Engineer: The target is a glutaredoxin-like domain from Actinopolyspora: MSETATHEVTLLVRRDCPACDTAAAEIDGVCSEMGVSWSTSDVDADAELRAEYGDRVPVILVDGVEHGFWKVEPQRLRAALAR

The starting antibody Fv is: VH: QVQLVQSGAEVKKPGSSVKVSCKASGGTFKLSIISWVRQAPGQGLEWMGWILVLLGIANYAQKFQGRVIITADESSNTAYMELNSLKSEDTAVYYCAKSPPPFIDPSGRSANIHFSIWGQGTMVTVSS VL: DIVLTQTPLSLPVSLGDQASISCRSSQSLLDSRGNSALHWYLQKPGQSPKLLIYKGSKRKSGVPDRFSGSGSGTDFTLKISRVEAEDLGVYFCSQGITIDSITFGAGTKLELK

Here is the predicted structure of the unmutated complex.
Amino acid sequence: MSETATHEVTLLVRRDCPACDTAAAEIDGVCSEMGVSWSTSDVDADAELRAEYGDRVPVILVDGVEHGFWKVEPQRLRAALAR
Amino acid sequence: QVQLVQSGAEVKKPGSSVKVSCKASGGTFKLSIISWVRQAPGQGLEWMGWILVLLGIANYAQKFQGRVIITADESSNTAYMELNSLKSEDTAVYYCAKSPPPFIDPSGRSANIHFSIWGQGTMVTVSS
Amino acid sequence: DIVLTQTPLSLPVSLGDQASISCRSSQSLLDSRGNSALHWYLQKPGQSPKLLIYKGSKRKSGVPDRFSGSGSGTDFTLKISRVEAEDLGVYFCSQGITIDSITFGAGTKLELK
């Protein structure tokens, strides 16, 4: 029986970003498996996000906190979402 | 551009409470930390606490633990700071300030937090 | 709690001077990723503070390049290569190395001689 608390994953992305598409597919796989909702946010639509994260897109946030960037690490993400 | 607009000045009596609002326009409110920082007349800056908006989880400076409540309403893009049991020493300008999503290390305690955007400030005067 | 000691507390200058402001921390401000959790703000008279430099040396967008931040672990410096009238005000350093304790220096007032 899963003991997963409610979590939310946000993927910070940029337009025309193949690495973002790859990360989104991997996030969708993990989140679907674990019943976790996720969404994207355009890093360039927010100057603060662009300043902090614009050089490291795609960025994975779990519950509004930076979890990883560039590539999804599925086992590490599963571990974060299982807590 | 992101702006933080705070509620108007307040005059309060000792022993009462004040609740100051901070409305964000532009940017992504739910993906932010909102801090409250105050400045007594002619003095420096004093951090009171912050809220991680997405989770609704607040952390408070030890000095204010038990007297301050920080909340956020995602639907209105507004954060609030309530300070109870007011004393004359609480007379200050109260600022809200916004930070981007943090990295928090594996210990869960270490971060790197700065205040990139500040509200205009709200003067709270406590006098009998 | 981490104490930030700013020097000087008052810095009288002439326009065009170079200015240098020091911030010393009672503890290292190096975060787990090798960045400094030390930040600089300017508060002009009658205004809210505004971010100038974050993570020790990064300029916020729109901050002129005459402002520079430098430093290591516990010792940090803000320099203004040529002071302009718009630079007058109080400069604060701040540290944000932990989630539960954020502190500021006492401020350095940059003012005309």
């Amino acid at each position: 029986m899963s003991e997963t608390a409610t979590h939310e994953v946000t993927l910070l992305v940029r337009r025309d970003c193949p690495a973002c598409d790859t990360a989104a597919a991997e996030i969708d796989g993990v989140c679907s498996e674990m019943g976790v909702s996720w969404s994207t946010s355009d890093v360039d639509a927010d100057a603060e996000l662009r300043a902090e994260y614009g050089d490291r897109v795609p960025v994975i946030l779990v519950d509004g906190v930076e979890h990883g960037f560039w590539k999804v690490e599925p086992q590490r993400l599963r571990a974060a979402l299982a807590r | 551009q992101v702006q933080l607009v705070q509620s108007g000045a307040e005059v309060k009596k000792p022993g009462s409470s004040v609740k100051v609002s901070c409305k964000a326009s532009g940017g992504t409110f739910k993906l932010s930390i909102i801090s409250w920082v105050r400045q007594a007349p002619g003095q420096g800056l004093e951090w009171m606490g912050w809220i991680l908006v997405l989770l609704g989880i607040a952390n408070y400076a030890q000095k204010f633990q038990g007297r301050v409540i920080i909340t956020a309403d995602e639907s209105s893009n507004t954060a609030y700071m309530e300070l109870n049991s007011l004393k004359s020493e609480d007379t200050a300008v109260y600022y809200c300030a916004k930070s981007p999503p943090p990295f928090i290390d594996p210990s869960g305690r270490s971060a790197n937090i700065h205040f990139s955007i500040w509200g205009q400030g709200t003067m709270v005067t406590v006098s009998s | 709690d981490i104490v930030l000691t700013q020097t000087p507390l008052s810095l009288p200058v002439s326009l065009g001077d170079q200015a240098s402001i020091s911030c010393r921390s009672s503890q290292s401000l190096l975060d787990s990723r090798g960045n400094s959790a030390l930040h600089w703000y300017l508060q002009k008279p009658g205004q809210s503070p505004k971010l100038l430099i974050y993570k020790g040396s990064k300029r916020k967008s729109g901050v002129p390049d005459r402002f520079s931040g430098s430093g290591s672990g516990t010792d940090f410096t803000l320099k203004i290569s040529r002071v302009e009238a718009e630079d007058l005000g109080v400069y604060f350093c701040s540290q944000g190395i932990t989630i539960d304790s954020i502190t500021f220096g006492a401020g350095t007032k940059l003012e005309l001689k």

Analyst: All structures and binding effects here come from computational prediction, not measurement.

Engineer: Numbering each chain sequentially, what do heavy L31H and P102Y do together?

Analyst: Heavy L31 rests against target T10 and L61, and heavy P102 shares a backbone hydrogen bond with target E66. The pair is predicted to be strongly deleterious. The mutant cannot be placed reliably on the target, so there are no contacts to explain the loss.

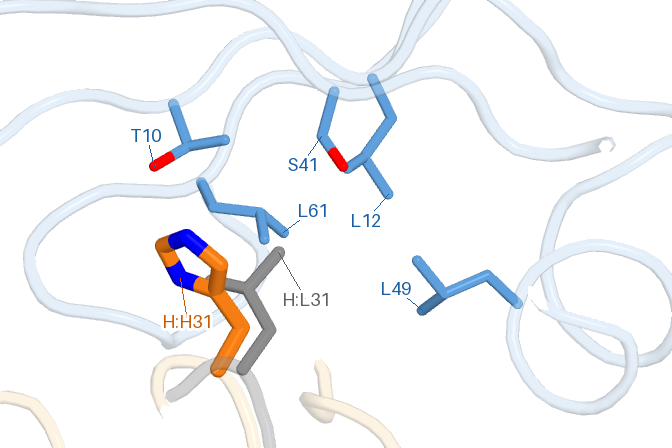
Heavy L31H near target T10, L49 and L61, with the old side chain gray, the new one orange and target residues blue. Only one of the repeated predictions is pictured each time, with dashes for its possible hydrogen bonds; a bond that most other predictions lack is treated as absent in the text.

Engineer: What about heavy L31I alone?

Analyst: Replacing that same leucine raises computed binding, and this becomes the parent sequence. Isoleucine keeps target T10 and L61 and adds L49, while heavy T28 gains contact with target L49 and heavy P102 with target V65. Branching nearer the backbone probably fits this largely hydrophobic patch better.

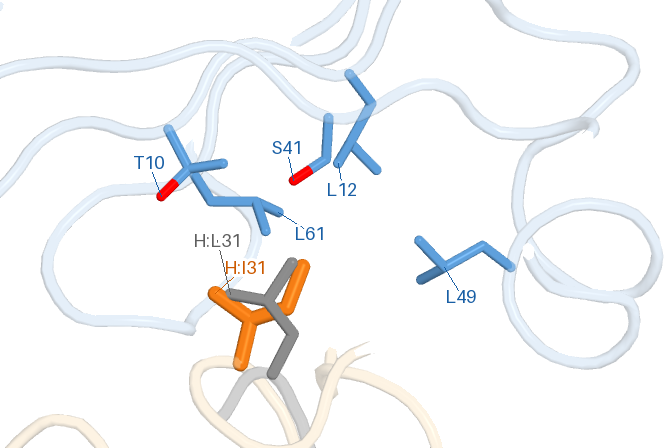
Heavy L31I beside target T10, L49 and L61.

Engineer: And heavy L55R?

Analyst: The leucine lies against target D63. The substitution is predicted to be beneficial and is carried forward. Arginine retains the contact and adds a salt bridge, so a positive side chain seems a better partner for that acidic residue.

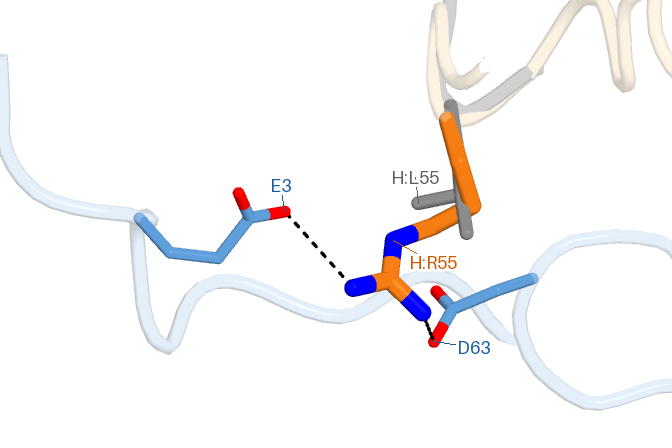
Heavy L55R with target E3 and D63.

Engineer: What happens with heavy K30A plus I104A?

Analyst: Heavy K30 forms a salt bridge with target E8, and heavy I104 leans on target V65. Computed binding drops sharply. Heavy A30 has no lasting contact, and A104 only grazes target V65 and E66. Lost charge pairing, lost hydrophobic packing or both could be responsible.

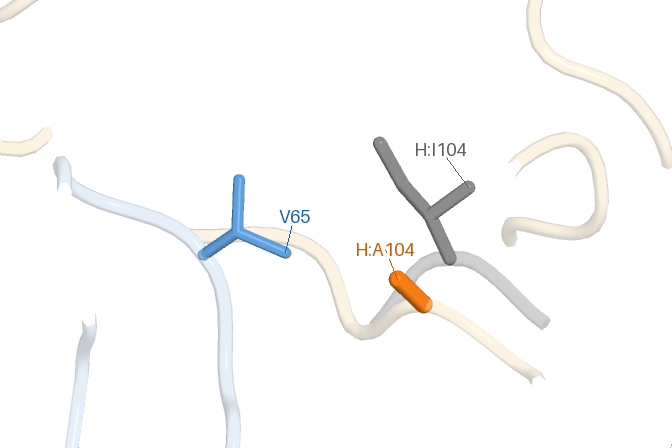
Heavy I104A next to target V65.

Engineer: How about heavy I57R with light Y54R?

Analyst: Heavy I57 has no consistent target partner, and light Y54, in the framework, just brushes target A51. The mutant is predicted to be neutral, so the parent sequence stays. Heavy R57 remains unengaged, while light R54 hydrogen-bonds to the backbone of target A51 and forms a salt bridge with E52. Heavy P102 loses target V65, which may offset those gains.

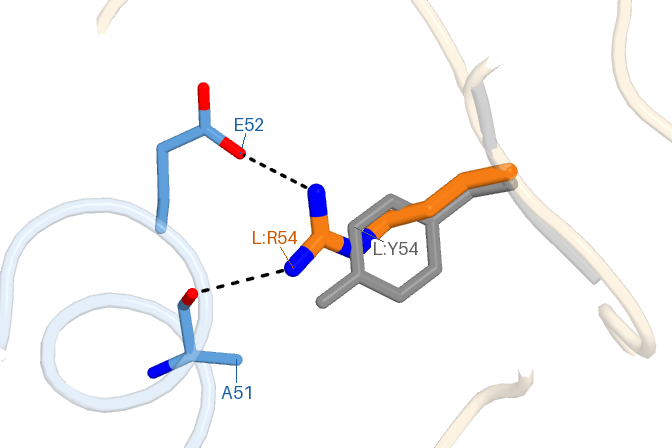
Light Y54R with target A51 and E52.

Engineer: What does heavy L52S do?

Analyst: This CDR-H2 leucine sits against target V65. With serine, computed binding goes down. The new residue only skims target D63, and heavy P102 also loses target V65. A small polar group probably cannot cover the valine as leucine does.

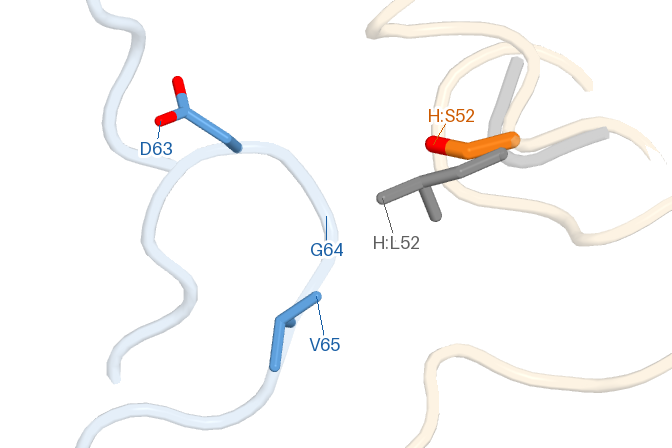
Heavy L52S near target D63, G64 and V65.

Engineer: And heavy I31Y?

Analyst: The isoleucine nestles among target T10, L49 and L61. Tyrosine is predicted to be strongly deleterious. It hydrogen-bonds to target T10 and touches S41 and L61, but both it and heavy T28 lose target L49, and heavy P102 loses target V65. The ring may be too bulky, disturbing packing that the hydrogen bond cannot replace.

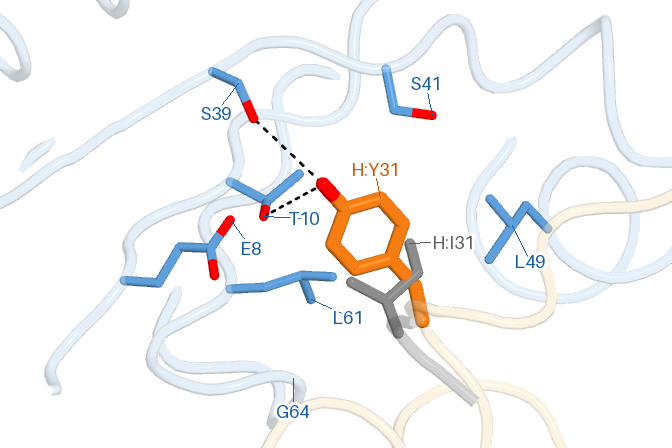
Heavy I31Y among target T10, S41, L49 and L61.

Engineer: In CDR-H3, what about heavy P100H with P101W?

Analyst: Heavy P100 contacts target E48 and E52. Heavy P101 fits against target L49, Y53 and L61, and its backbone hydrogen-bonds to that tyrosine. Computed binding falls steeply, and no trustworthy bound arrangement emerges. Larger rings might crowd the site, or removing the prolines might reshape the loop, but neither substitution can be singled out.

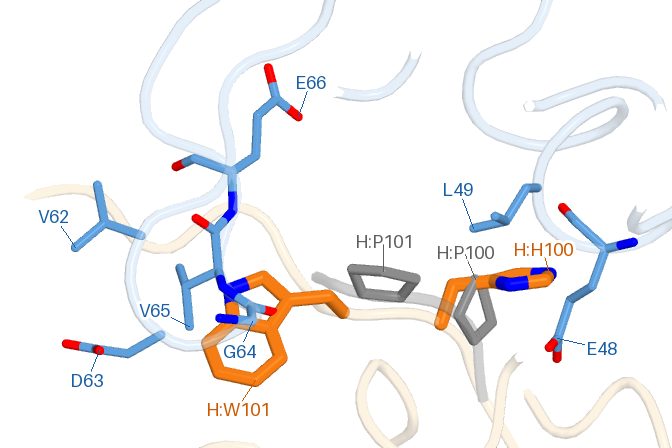
Heavy P100H and P101W, overlaid on the parent sequence's pose, near target E48, L49, V65 and E66.

Engineer: How does heavy H114K fare?

Analyst: The histidine makes marginal contact with target E52. Computed binding is essentially unchanged, so the substitution is not kept. Lysine does form a salt bridge with that glutamate, but light K55 already pairs with it, and another positive partner may add little.

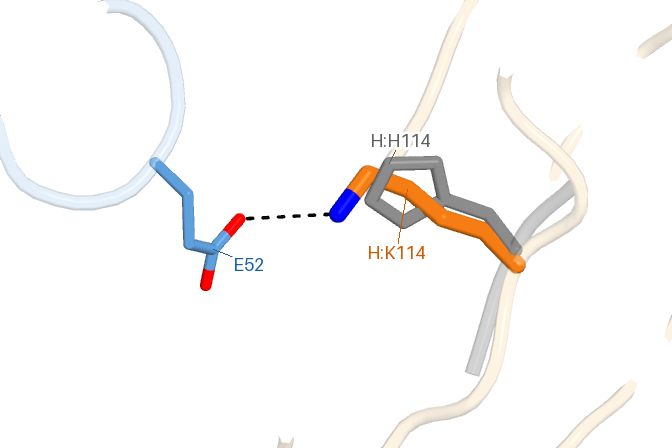
Heavy H114K beside target E52.

Engineer: What about heavy G27H together with L54A?

Analyst: Heavy G27 scarcely reaches target D46, while heavy L54 lies against target E8 and D63. The pair is predicted to be beneficial, and both join the parent sequence. Heavy H27 finds no stable partner, and A54 keeps only target D63. Heavy R55 now hydrogen-bonds to the backbone of target V62 and D63 and contacts V65. A smaller neighbour may let the arginine settle closer, though neither substitution is assessed alone.

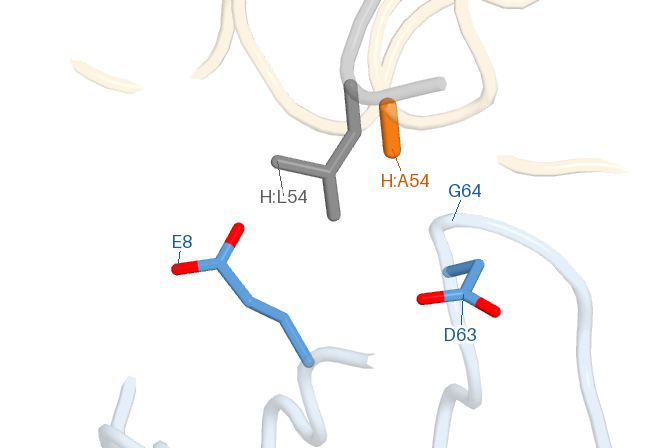
Heavy L54A with target E8, D63 and G64.

Engineer: And heavy K98R plus P100L?

Analyst: Heavy K98 forms a salt bridge with target E48, and heavy P100 rests on target E48 and E52. The predicted effect is strongly deleterious. Yet arginine pairs with both target D46 and E48, and leucine adds target L49. Elsewhere some contacts appear, but heavy T28 loses target L49, heavy I31 loses target G64, and heavy R55 loses its bond to target V62. The contacts do not readily explain so large a drop; the proline may be needed for loop shape.

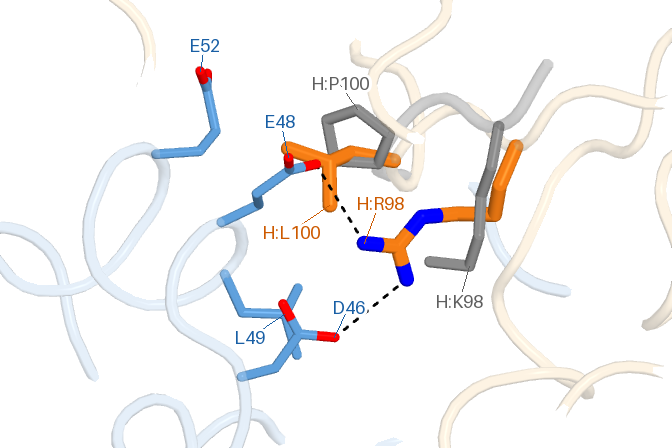
Heavy K98R and P100L near target D46, E48, L49 and E52.

Engineer: What does heavy P101S do by itself?

Analyst: This is the proline against target L49, Y53 and L61. Computed binding goes down. Serine keeps the backbone bond to target Y53 and adds a hydrogen bond to the G64 backbone, but the hydrophobic packing disappears. Heavy P102 also loses its bond to target E66, and heavy I104 leaves target V65, suggesting that proline both fills the patch and positions the loop.

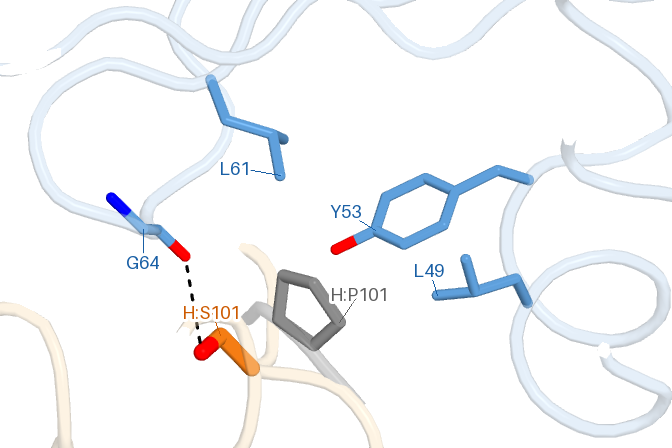
Heavy P101S with target L49, Y53, L61 and G64.

Engineer: How about heavy T28I?

Analyst: This CDR-H1 threonine hydrogen-bonds to target D46 and lies against D46 and L49. Isoleucine is predicted to be deleterious. It holds no persistent contact, so the hydroxyl probably anchors this position to the aspartate.

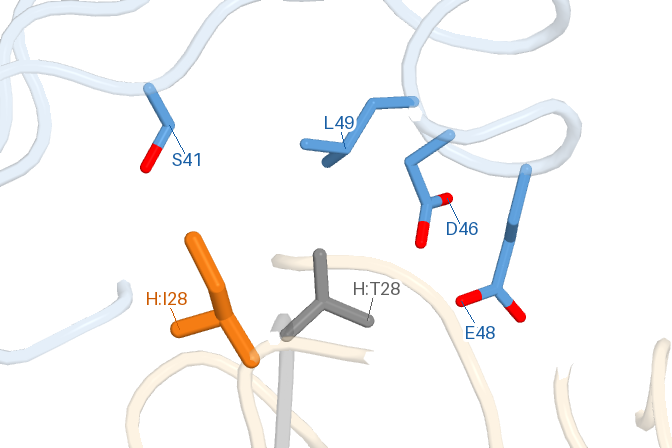
Heavy T28I near target D46 and L49.

Engineer: And heavy R55F with S116L?

Analyst: Heavy R55 bonds to the backbone of target V62 and D63, and heavy S116 hydrogen-bonds to target E48. Computed binding goes far down, with no dependable placement of the antibody. Both replacements lack hydrogen-bonding side chains, a plausible cause, but their separate effects are unknown.

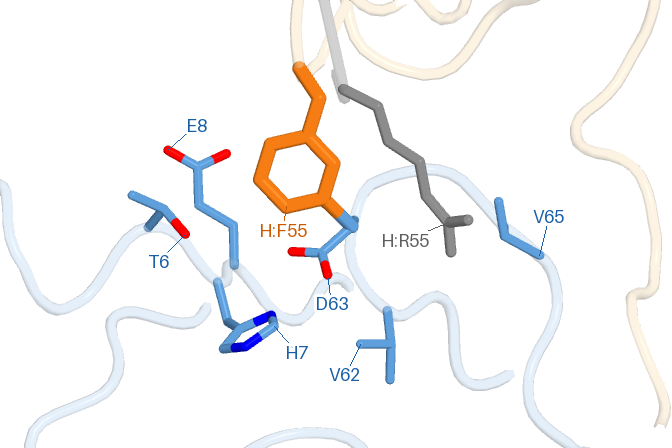
Heavy R55F near target V62, D63 and V65.

Engineer: What happens with heavy K30S?

Analyst: The lysine pairs with target E8. The substitution is predicted to be neutral and is not adopted. Serine makes no sustained contact, so the salt bridge appears dispensable. That points toward heavy I104A as the costly part of the earlier double alanine mutant, although the replacement and the parent sequence differ.

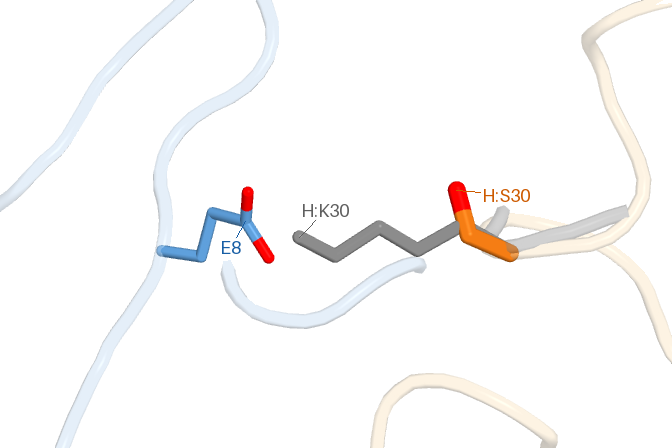
Heavy K30S beside target E8.

Engineer: Which design is best overall?

Analyst: The one carrying heavy G27H, L31I, L54A and L55R, whose predicted binding is far better than the starting design's: VH: QVQLVQSGAEVKKPGSSVKVSCKASGHTFKISIISWVRQAPGQGLEWMGWILVARGIANYAQKFQGRVIITADESSNTAYMELNSLKSEDTAVYYCAKSPPPFIDPSGRSANIHFSIWGQGTMVTVSS VL: DIVLTQTPLSLPVSLGDQASISCRSSQSLLDSRGNSALHWYLQKPGQSPKLLIYKGSKRKSGVPDRFSGSGSGTDFTLKISRVEAEDLGVYFCSQGITIDSITFGAGTKLELK

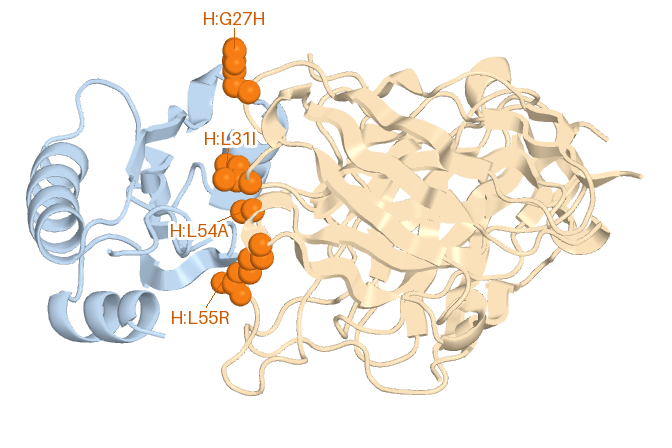
The whole final complex, with the target pale blue, the binder pale orange and side chains that differ from the start as orange spheres.

Engineer: What does this target want from a binder?

Analyst: The predictions favor compact hydrophobic side chains on the patch around target L49 and L61, namely isoleucine at heavy 31 and proline at heavy 101. They also favor covering target V65 with heavy L52 and probably I104. Heavy P100 and P102 look worth keeping, though that evidence comes only from paired substitutions.

The acidic surroundings appear to suit well-placed polar partners: heavy T28 at target D46, and heavy R55 at target D63, perhaps helped by a small residue at heavy 54. Heavy K98 and S116 meet target E48, but their individual worth is unresolved.

The predictions argue against a bulky ring at heavy 31, serine at heavy 52 or 101, and losing the hydroxyl at heavy 28. Extra salt bridges to target E52 bring no clear computed gain, and new hydrogen bonds do not appear to repay lost hydrophobic packing.